Mutating a nanobody against Si:dkey-238d18.9

The target is Si:dkey-238d18.9, from Percomorphaceae.

Target sequence: PFRFSALTRSCVVIPCSFQYGGEMVLTRGIWSKKSGGVVYHNGQSYVLDHFKGRTRLLGDLHEGNCSLEIDDIKPFDNGPFCFSAEREHEKYRFNNSCVFIIMKSPDKPVMTQVPTEVDAGSTLSVSCSVTHTCPSHPPEFSWSVPNLTSEVTHTLTTRGTWETTSTITFMVAGGDGVKSLTCTAIFWRDKQQASTVTLNVK

Starting nanobody, numbered sequentially along the chain: QVQLVESGGGLVRTGGSLRLSCAASGSTLLFYDVKWYRQAPGLQREWIATIFVKVGAKYASSVEGRFTGSRENEETVYLYLNNLEPEDTAVYYCEVTHLILRETYWGQGTQVTVSS

Predicted complex (target, then binder):
């Protein structure tokens, strides 16, 4: 059975593909709860009220891609969700396990471990990483060091979540002492998490 | 980014069986369609199977009924080769295509040799 993590209020993508063509010429793809309620349909009038406007197919059914995005994840969107297809006057159920969604809150960013001491005037690179579930709306980053260009990368992790990393490179300002550097991750629908590291400038 | 490793090849007698693996390190195959190809010496690379993410698999007629694809965990897709014949001797490759990003990656291949 497939289980996917989803950040509450964010979005999640459920990957799905099937053999299209041959004898089967499909007109519609349908996602529903195992209990029978419709979660995604081409016609919005068929969709359960609390899913209307929150689901879309990311793939082209004619390419055999039934991947589903669910946005604005609610506490009760745990599934199980199942895919079926329709041809004129016929409905085909696929003989696969349905999928479950496990709700999570976003974790604090993980920052690069910095050296115990750094020299004033030296150049330092610091990375800040978060995991998330919504590739169509990846998190944005805000750094406590102003006016720096950051490099942002996105990767799919081994658990089917995404990791987005912001990396800055800056010259350490003069003056002995303890200084702090904060990375704030801003998730889809404005939920935030922040982490701070300290620098001992000598 | 995605590193694919095929394994499970080897030397087997006619009628024997092997299990090939296509594994992703540092990532998952949950978002990827997996295709298997083979290439015999001096011949063009031949598609033999597609293992879909949610629903089923498709096979070339030359291997249907003898080869079976399986997703048994999130990182690895298997291809079970049964009733092997000398004509099945080839290097076997997996190709993965991300359903959302449309990126494609290939493995380096694993040798299957079927002796009489």
């Amino acid at each position: 059975p497939f289980r996917f993590s989803a950040l509450t209020r964010s979005c999640v993508v459920i990957p799905c593909s099937f053999q299209y063509g041959g004898e089967m010429v499909l007109t519609r793809g349908i996602w529903s709860k195992k209990s029978g309620g419709v979660v995604y349909h081409n016609g919005q009038s068929y969709v359960l009220d609390h899913f209307k406007g929150r689901t879309r197919l990311l793939g082209d059914l004619h390419e055999g891609n039934c991947s589903l995005e669910i946005d604005d994840i609610k506490p009760f969107d745990n599934g199980p969700f199942c895919f079926s297809a329709e041809r004129e006057h016929e409905k085909y159920r696929f003989n696969n396990s349905c999928v479950f969604i496990i709700m999570k809150s976003p974790d604090k960013p993980v920052m690069t471990q910095v050296p115990t001491e750094v020299d004033a005037g030296s150049t330092l690179s610091v990375s800040c990483s978060v995991t998330h579930t919504c590739p169509s709306h990846p998190p944005e980053f805000s750094w406590s060091v102003p006016n720096l260009t950051s490099e942002v990368t996105h990767t799919l992790t081994t658990r089917g979540t995404w990791e987005t990393t912001s990396t800055i490179t800056f010259m350490v300002a003069g003056g002995d002492g303890v200084k702090s550097l904060t990375c704030t991750a801003i998730f889809w629908r404005d939920k935030q998490q922040a982490s701070t590291v300290t620098l001992n400038v000598k | 980014q995605v590193q694919l490793v095929e394994s499970g090849g080897g030397l087997v007698r006619t009628g024997g069986s092997l299990r090939l693996s296509c594994a992703a390190s540092g990532s998952t195959l949950l978002f990827y369609d997996v295709k298997w190809y083979r290439q015999a010496p001096g011949l063009q690379r031949e598609w033999i199977a597609t293992i879909f993410v949610k629903v089923g698999a498709k096979y070339a007629s030359s291997v249907e009924g003898r080869f079976t694809g399986s997703r048994e965990n999130e990182e690895t897709v298997y291809l079970y080769l049964n009733n092997l014949e000398p004509e099945d001797t080839a290097v076997y490759y997996c190709e993965v295509t991300h359903l959302i990003l449309r990126e494609t990656y290939w493995g380096q291949g694993t040798q299957v040799t079927v002796s009489s």

All structures and binding changes here come from a model's prediction of each variant's interface, and none is measured.

Candidate 1 makes G26S, F31V and I100F in the starting nanobody, which serves as the template. In CDR1, Gly26 grazes target Thr158, while Phe31 rests against target Val13, Pro15, Leu156 and Gly160. Ile100 in CDR3 touches target Val13 and Leu58. Computed binding drops sharply, and the model cannot place the nanobody reliably. Valine may be too small for the nonpolar patch under Phe31, though the other mutations could share the blame. The template stays.

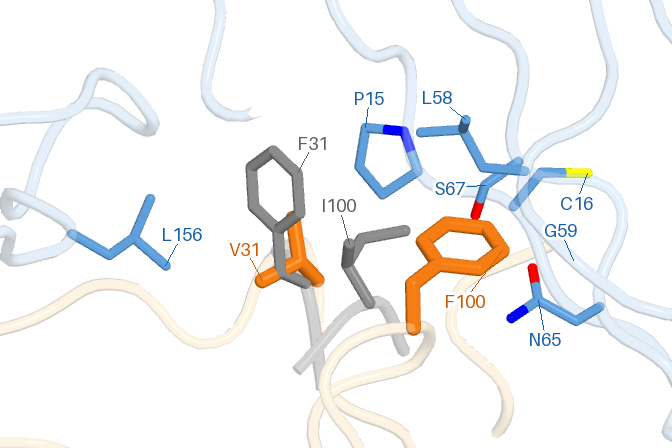
F31V and I100F are overlaid on the template's pose, with old side chains gray, new ones orange and target residues, including Pro15, Leu58 and Leu156, blue. Throughout, dashed lines are the polar contacts of just the one model drawn; the text goes by what most predictions agree on, which may be fewer bonds.

Candidate 2 carries D33N and V55T. Asp33 in CDR1 hydrogen-bonds to target Ser17. Val55 in CDR2 pairs its backbone with that of Ser17 and leans on target Phe18 and Phe94. Computed binding goes up, and this becomes the template. Asn33 keeps the Ser17 bond without the negative charge. Thr55 retains both aromatic neighbors, bonds to the Ser17 backbone and now sits against that serine, while binder Lys54 gains packing with target Ser97. Threonine plausibly suits this partly polar spot by adding a hydroxyl to a valine-like shape, but either mutation could supply the gain.

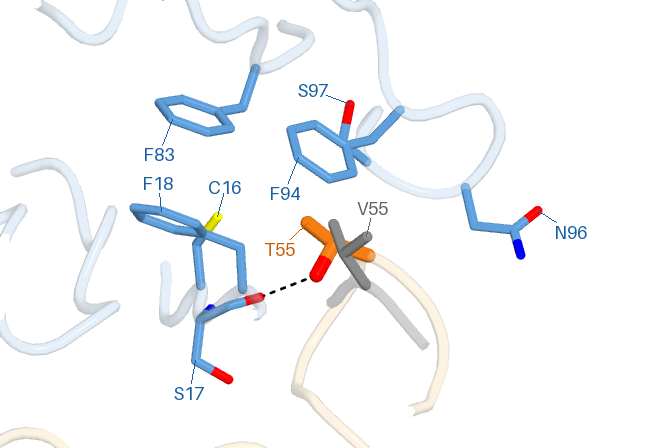
V55T is shown with target Ser17, Phe18 and Phe94.

Candidate 3 introduces L30A and F31A in CDR1. In the template, Leu30 only brushes target Phe4, Pro15 and Gly160, whereas Phe31 covers Val13, Pro15, Leu156 and Gly160. The pair is predicted to diminish binding greatly and is dropped. No dependable complex emerges. Two methyl groups probably leave too much hydrophobic surface uncovered, and the fuller contacts of Phe31 make it the likelier loss.

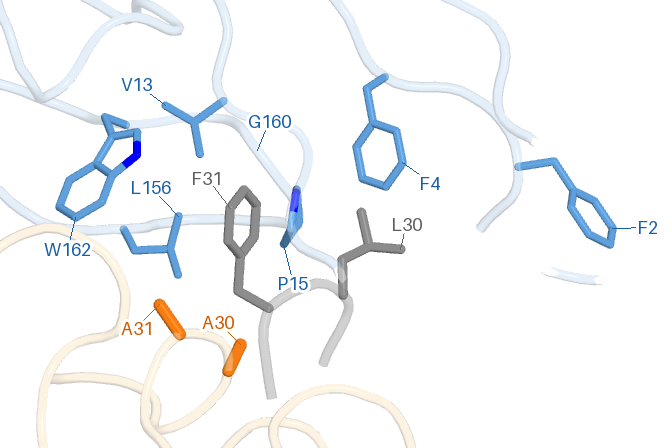
L30A and F31A appear among target Phe4, Val13, Pro15 and Leu156.

Candidate 4 combines S27W, F52W and K58S. Ser27 in CDR1 lies at the fringe of target Leu156 and Thr158. In CDR2, Phe52 lies along target Ser17, Phe18 and Gln19, and Lys58 also meets Gln19. Computed binding goes far down, so the template is kept. Crowding by either tryptophan is conceivable, but the predicted placement is too uncertain to show a cause.

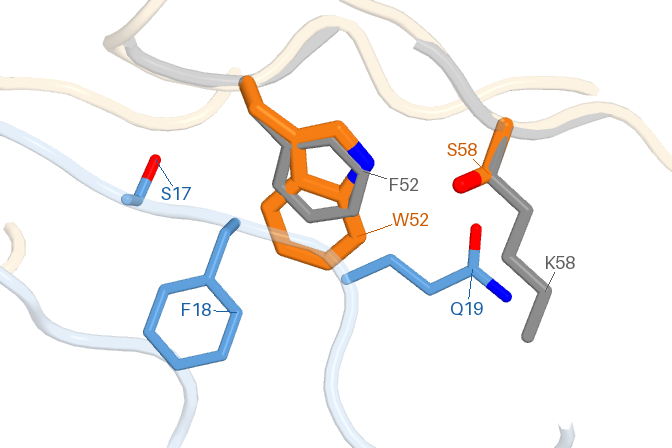
F52W and K58S are superposed on the template's pose beside target Ser17, Phe18 and Gln19.

Candidate 5 tries S27R and F31L. Binder Ser27 has only glancing contact with target Leu156 and Thr158, and binder Phe31 occupies the patch around Pro15 and Leu156. The result is a large fall in computed binding, with no trustworthy binding geometry, and neither mutation is kept. Leucine is still hydrophobic, so the patch may need the breadth of an aromatic ring. The new charge at position 27 is another possible cause.

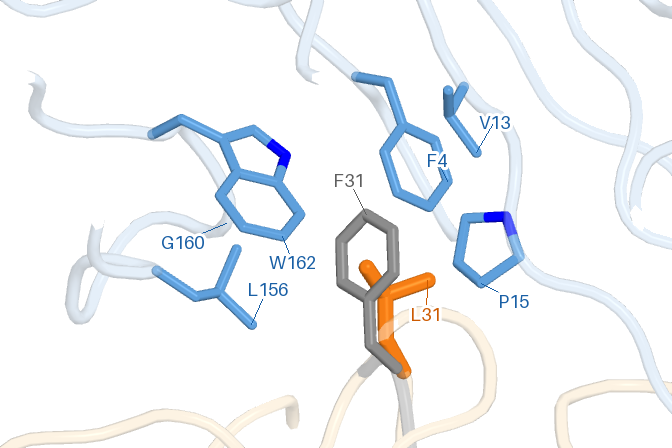
F31L is overlaid on the template's pose near target Val13, Pro15, Leu156 and Trp162.

Candidate 6 brings together L30G, F31L and T55G. Leu30 skims the target near Phe4, Phe31 covers the adjoining nonpolar patch, and Thr55 engages target Ser17, Phe18 and Phe94. Predicted binding plunges and the template stands. The model finds no convincing arrangement of the two proteins. Glycines remove packing surface and loosen loops, which may compound the loss of the ring at position 31.

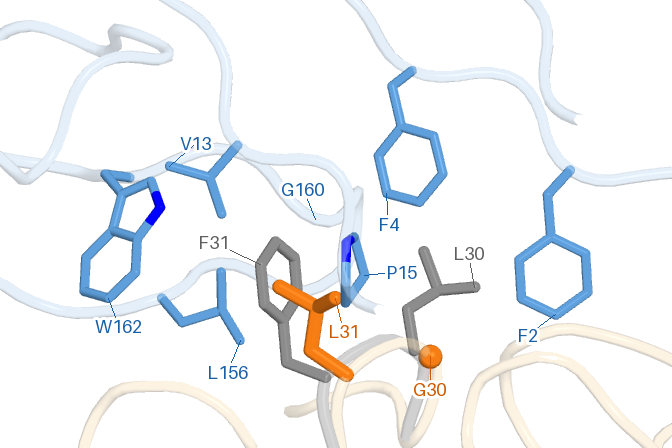
L30G and F31L are placed on the template's pose with target Phe2, Phe4, Pro15 and Leu156.

Candidate 7 has V53S in CDR2 and L99M in CDR3. Both original residues press against target Pro15 and Cys16. Val53 also bonds through its backbone to target Ser17, while Leu99 touches Ser17 and bonds through its backbone to target Asn65. Computed binding goes down steeply, and the candidate is set aside with its orientation unresolved. Serine may give up useful nonpolar contact, or flexible methionine may fit less snugly than leucine.

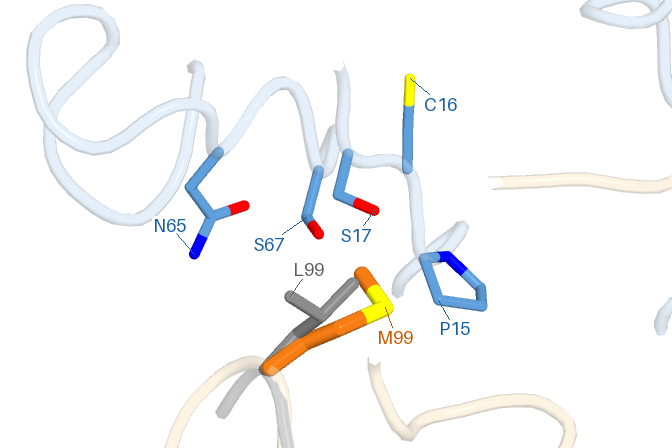
L99M is superposed on the template's pose next to target Pro15, Cys16, Ser17 and Asn65.

Candidate 8 makes the single mutation R102Y. Arg102 in CDR3 forms a salt bridge with target Glu63. The change is predicted to diminish binding severely and is not carried forward. There is no reliable complex to inspect, but neutral tyrosine cannot replace an ion pair, which suggests that positive charge matters here.

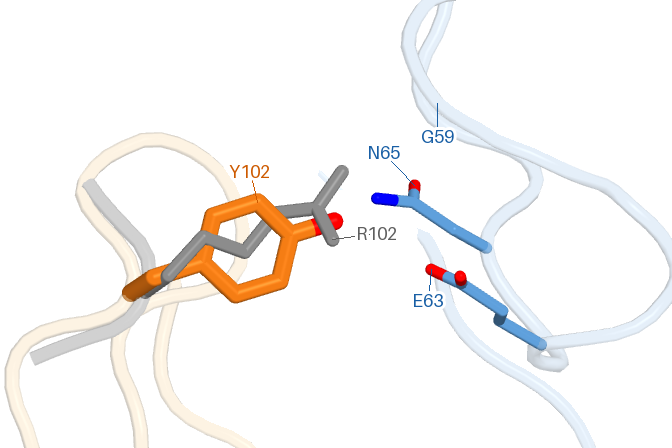
R102Y is overlaid on the template's pose near target Gly59, Glu63 and Asn65.

Candidate 9 tests F52P, replacing the CDR2 ring that lies along target Ser17, Phe18 and Gln19. Computed binding falls a long way, and Phe52 stays. The model again fails to settle on a placement. Proline probably lacks the reach to cover this stretch, and its constrained backbone may distort the start of the loop.

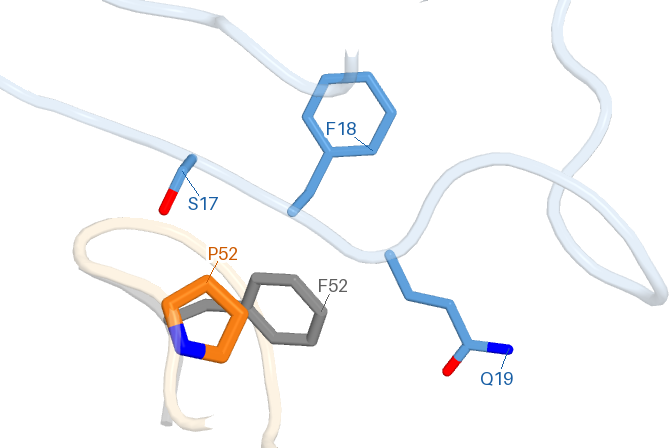
F52P is placed on the template's pose alongside target Ser17, Phe18 and Gln19.

Candidate 10 tests K54L, also in CDR2. Lys54 sits against target Phe2, Cys16, Ser97 and Val99 and shares a backbone hydrogen bond with Ser97. The mutation is predicted to boost binding greatly and enters the template. Leu54 keeps the contacts with Phe2, Cys16 and Val99, and its backbone bonds to target Asn96 instead. This pocket is mostly nonpolar, so leucine likely fills it without the cost of drawing a charged amine away from water.

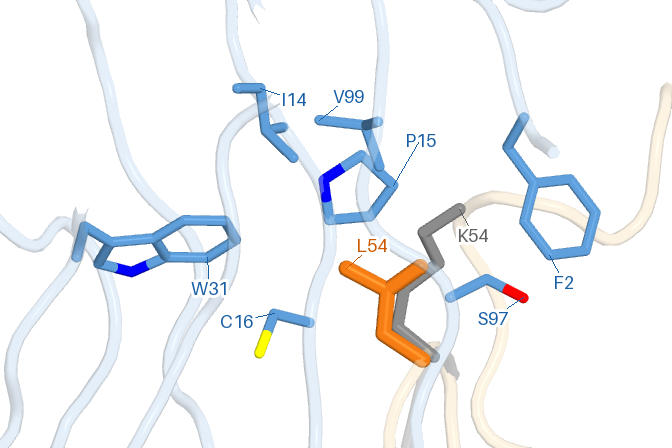
K54L is shown among target Phe2, Cys16, Ser97 and Val99.

Candidate 11 applies T55Q, K58L and L99N. Thr55 contacts target Ser17, Phe18 and Phe94, Lys58 touches target Gln19, and Leu99 lies against target Pro15, Cys16, Ser17 and Asn65. Computed binding goes down heavily, leaving the template unchanged. Gln55 retains its neighbors and adds Cys16 but loses the Ser17 hydrogen bond, and Leu58 still meets Gln19. Asn99 trades leucine's packing for hydrogen bonds to target Ser67 and the Cys16 backbone. Binder Phe31 and His98 also lose target Val13 and Trp162, respectively. The new polar bonds apparently do not repay these losses, although no single mutation can be blamed.

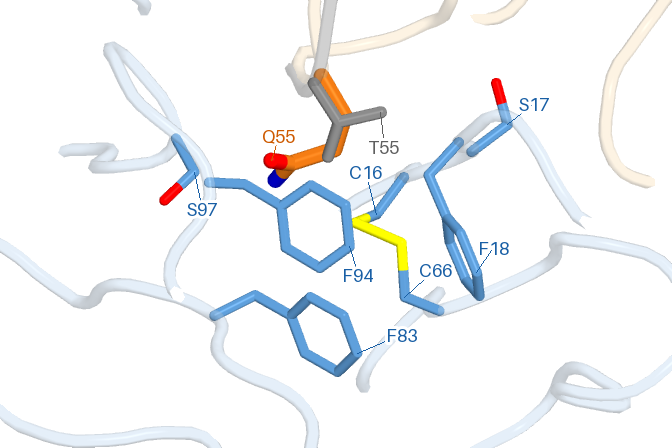
T55Q appears with target Cys16, Ser17, Phe18 and Phe94.

Candidate 12 makes T28A in CDR1, where Thr28 rests on target Thr158. Computed binding is essentially unchanged, and the template is retained. Alanine still reaches Thr158, and binder framework residue Glu74 picks up a contact with target Arg159. The threonine hydroxyl and branch seem to contribute little.

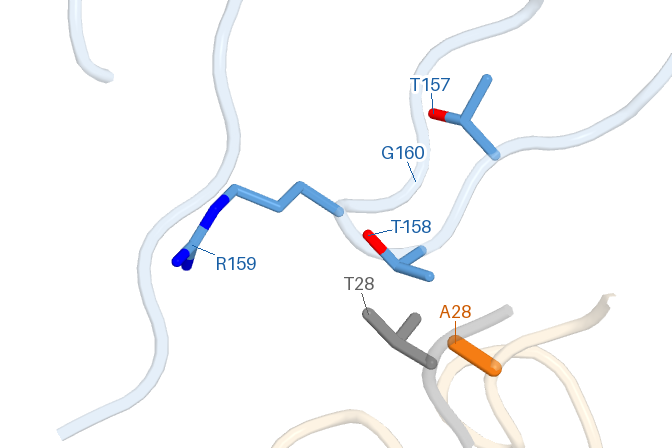
T28A is shown beside target Thr157, Thr158, Arg159 and Gly160.

Candidate 13 carries F52M, K58L and R102K. Phe52 spans target Ser17 to Gln19, Lys58 touches target Gln19, and Arg102 pairs with target Glu63. Predicted binding holds about level, so these mutations are not adopted. Each replacement preserves the earlier contacts, including a salt bridge from Lys102. Unless opposing effects cancel, a long nonpolar side chain seems sufficient at position 52, and either of these basic residues can serve at 102.

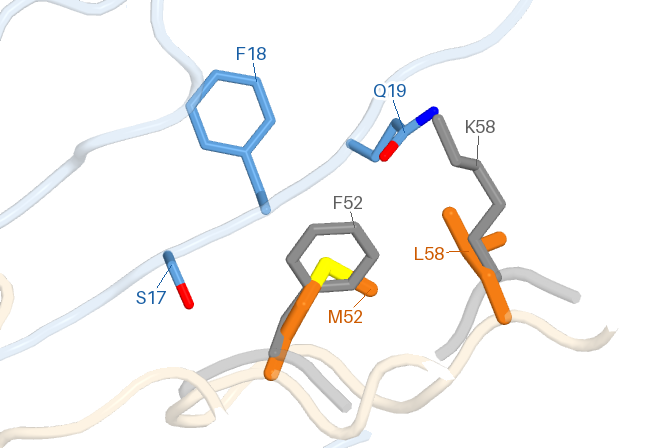
F52M and K58L are shown with target Ser17, Phe18 and Gln19.

Candidate 14 combines T28A, L30I and H98N. In the current template, Thr28 touches target Thr158, Leu30 sits against target Phe2 and Phe4, and His98 in CDR3 meets target Trp162. Computed binding rises, and all three mutations join the template. Ala28 keeps Thr158 and adds a backbone-to-backbone hydrogen bond with target Thr157, while Ile30 holds both phenylalanines. Asn98 only grazes target Leu156. Binder Phe31 and Ile100 now reach Trp162, though Phe31 gives up target Val13. Since T28A alone is neutral, the gain probably involves one or both of the other mutations, perhaps through repacking around Trp162.

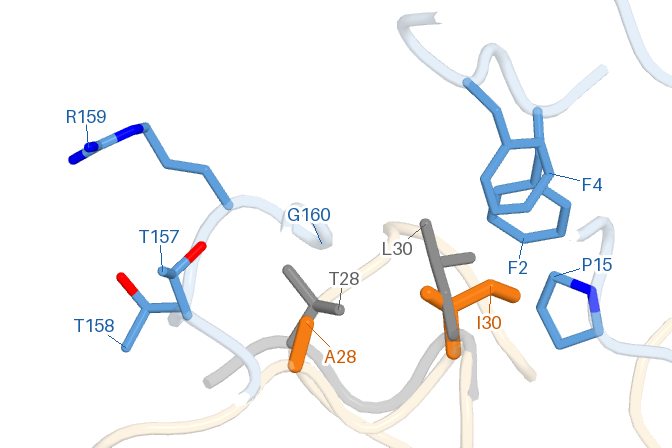
T28A and L30I appear near target Phe2, Phe4, Thr157 and Thr158.

Candidate 15 introduces L54S and T55Q. Leu54 occupies the pocket of target Phe2, Cys16 and Val99, and Thr55 lies against target Ser17, Phe18 and Phe94. A large drop in computed binding follows, and the template stays. Ser54 hydrogen-bonds with target Ser17 and Asn96 but loses Phe2 and Val99. Gln55 makes backbone bonds with target Ser17 and Gln19 but leaves Phe18. Binder Val53 loses target Pro15 and a backbone bond to Ser17, and binder Phe31 parts from target Trp162. As in candidate 11, which shares T55Q, added hydrogen bonds seem a poor exchange for nonpolar packing.

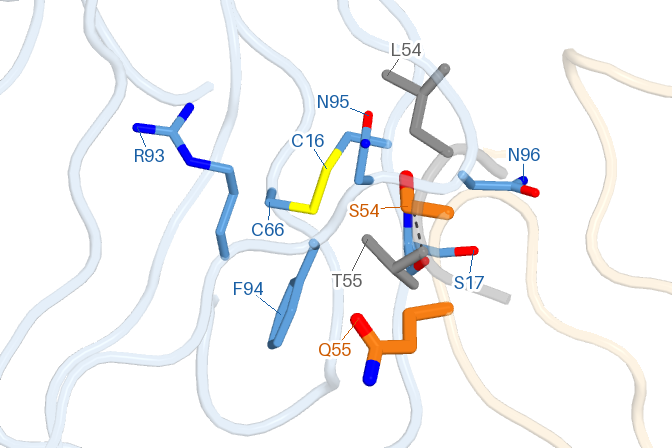
L54S and T55Q are shown among target Cys16, Ser17, Phe94 and Asn96.

Candidate 16 makes L99F in CDR3. Leu99 nestles against target Pro15, Cys16, Ser17 and Asn65, with a backbone hydrogen bond to Asn65. The mutation is predicted to diminish binding sharply and is discarded. Phe99 touches only Ser17 and Asn65, the hydrogen bond disappears, and binder Phe31 loses target Trp162. The ring is probably too bulky to sit where leucine does, so shape appears to matter as well as hydrophobicity.

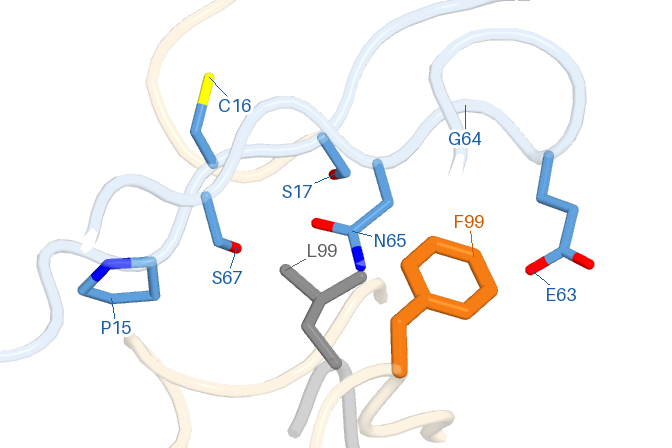
L99F is shown with target Pro15, Cys16, Ser17 and Asn65.

The best design overall is candidate 14, which carries T28A, L30I, D33N, K54L, V55T and H98N. Its computed binding is far above that of the starting nanobody, and the model is confident in its interface.

Final sequence: QVQLVESGGGLVRTGGSLRLSCAASGSALIFYNVKWYRQAPGLQREWIATIFVLTGAKYASSVEGRFTGSRENEETVYLYLNNLEPEDTAVYYCEVTNLILRETYWGQGTQVTVSS

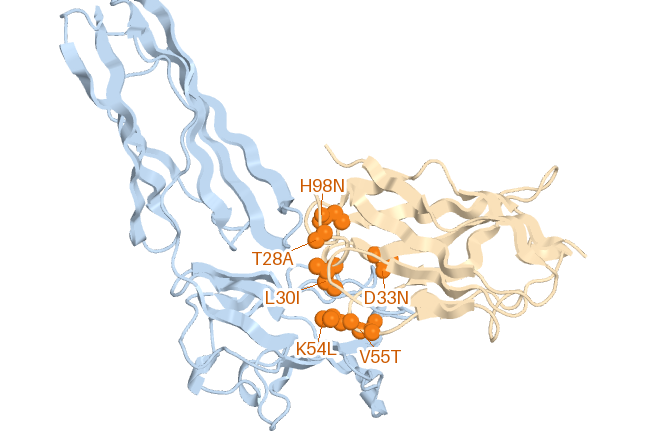
The whole final complex shows the target in pale blue and the nanobody in pale orange, with side chains that differ from the start as orange spheres.

The predictions favor a binder that surrounds the target loop from Pro15 to Gln19 with well-fitted, largely nonpolar side chains while keeping hydrogen bonds to Ser17. The clearest evidence comes from single mutations. Binder position 54 prefers leucine to lysine in the pocket of target Phe2, Cys16 and Val99. Position 99 prefers leucine to the larger phenylalanine. Position 102 favors a positive charge opposite target Glu63, and position 52 favors a side chain with reach, with lysine and methionine, respectively, tolerated in combination.

Evidence from combined mutations is less direct. It favors keeping binder Phe31 over target Pro15, Leu156 and Trp162, since every candidate replacing it loses much computed binding. It also supports binder Ile30 against the target's Phe2 and Phe4, Val53 against Pro15, and the small neutral polar pair Asn33 and Thr55 beside Ser17. Binder positions 28 and 58 look more permissive. The predictions argue against proline at 52, losing the charge at 102, an aromatic ring at 99, shrinking 31, and exchanging the leucines at 54 or 99 for polar residues, even when those bring extra hydrogen bonds.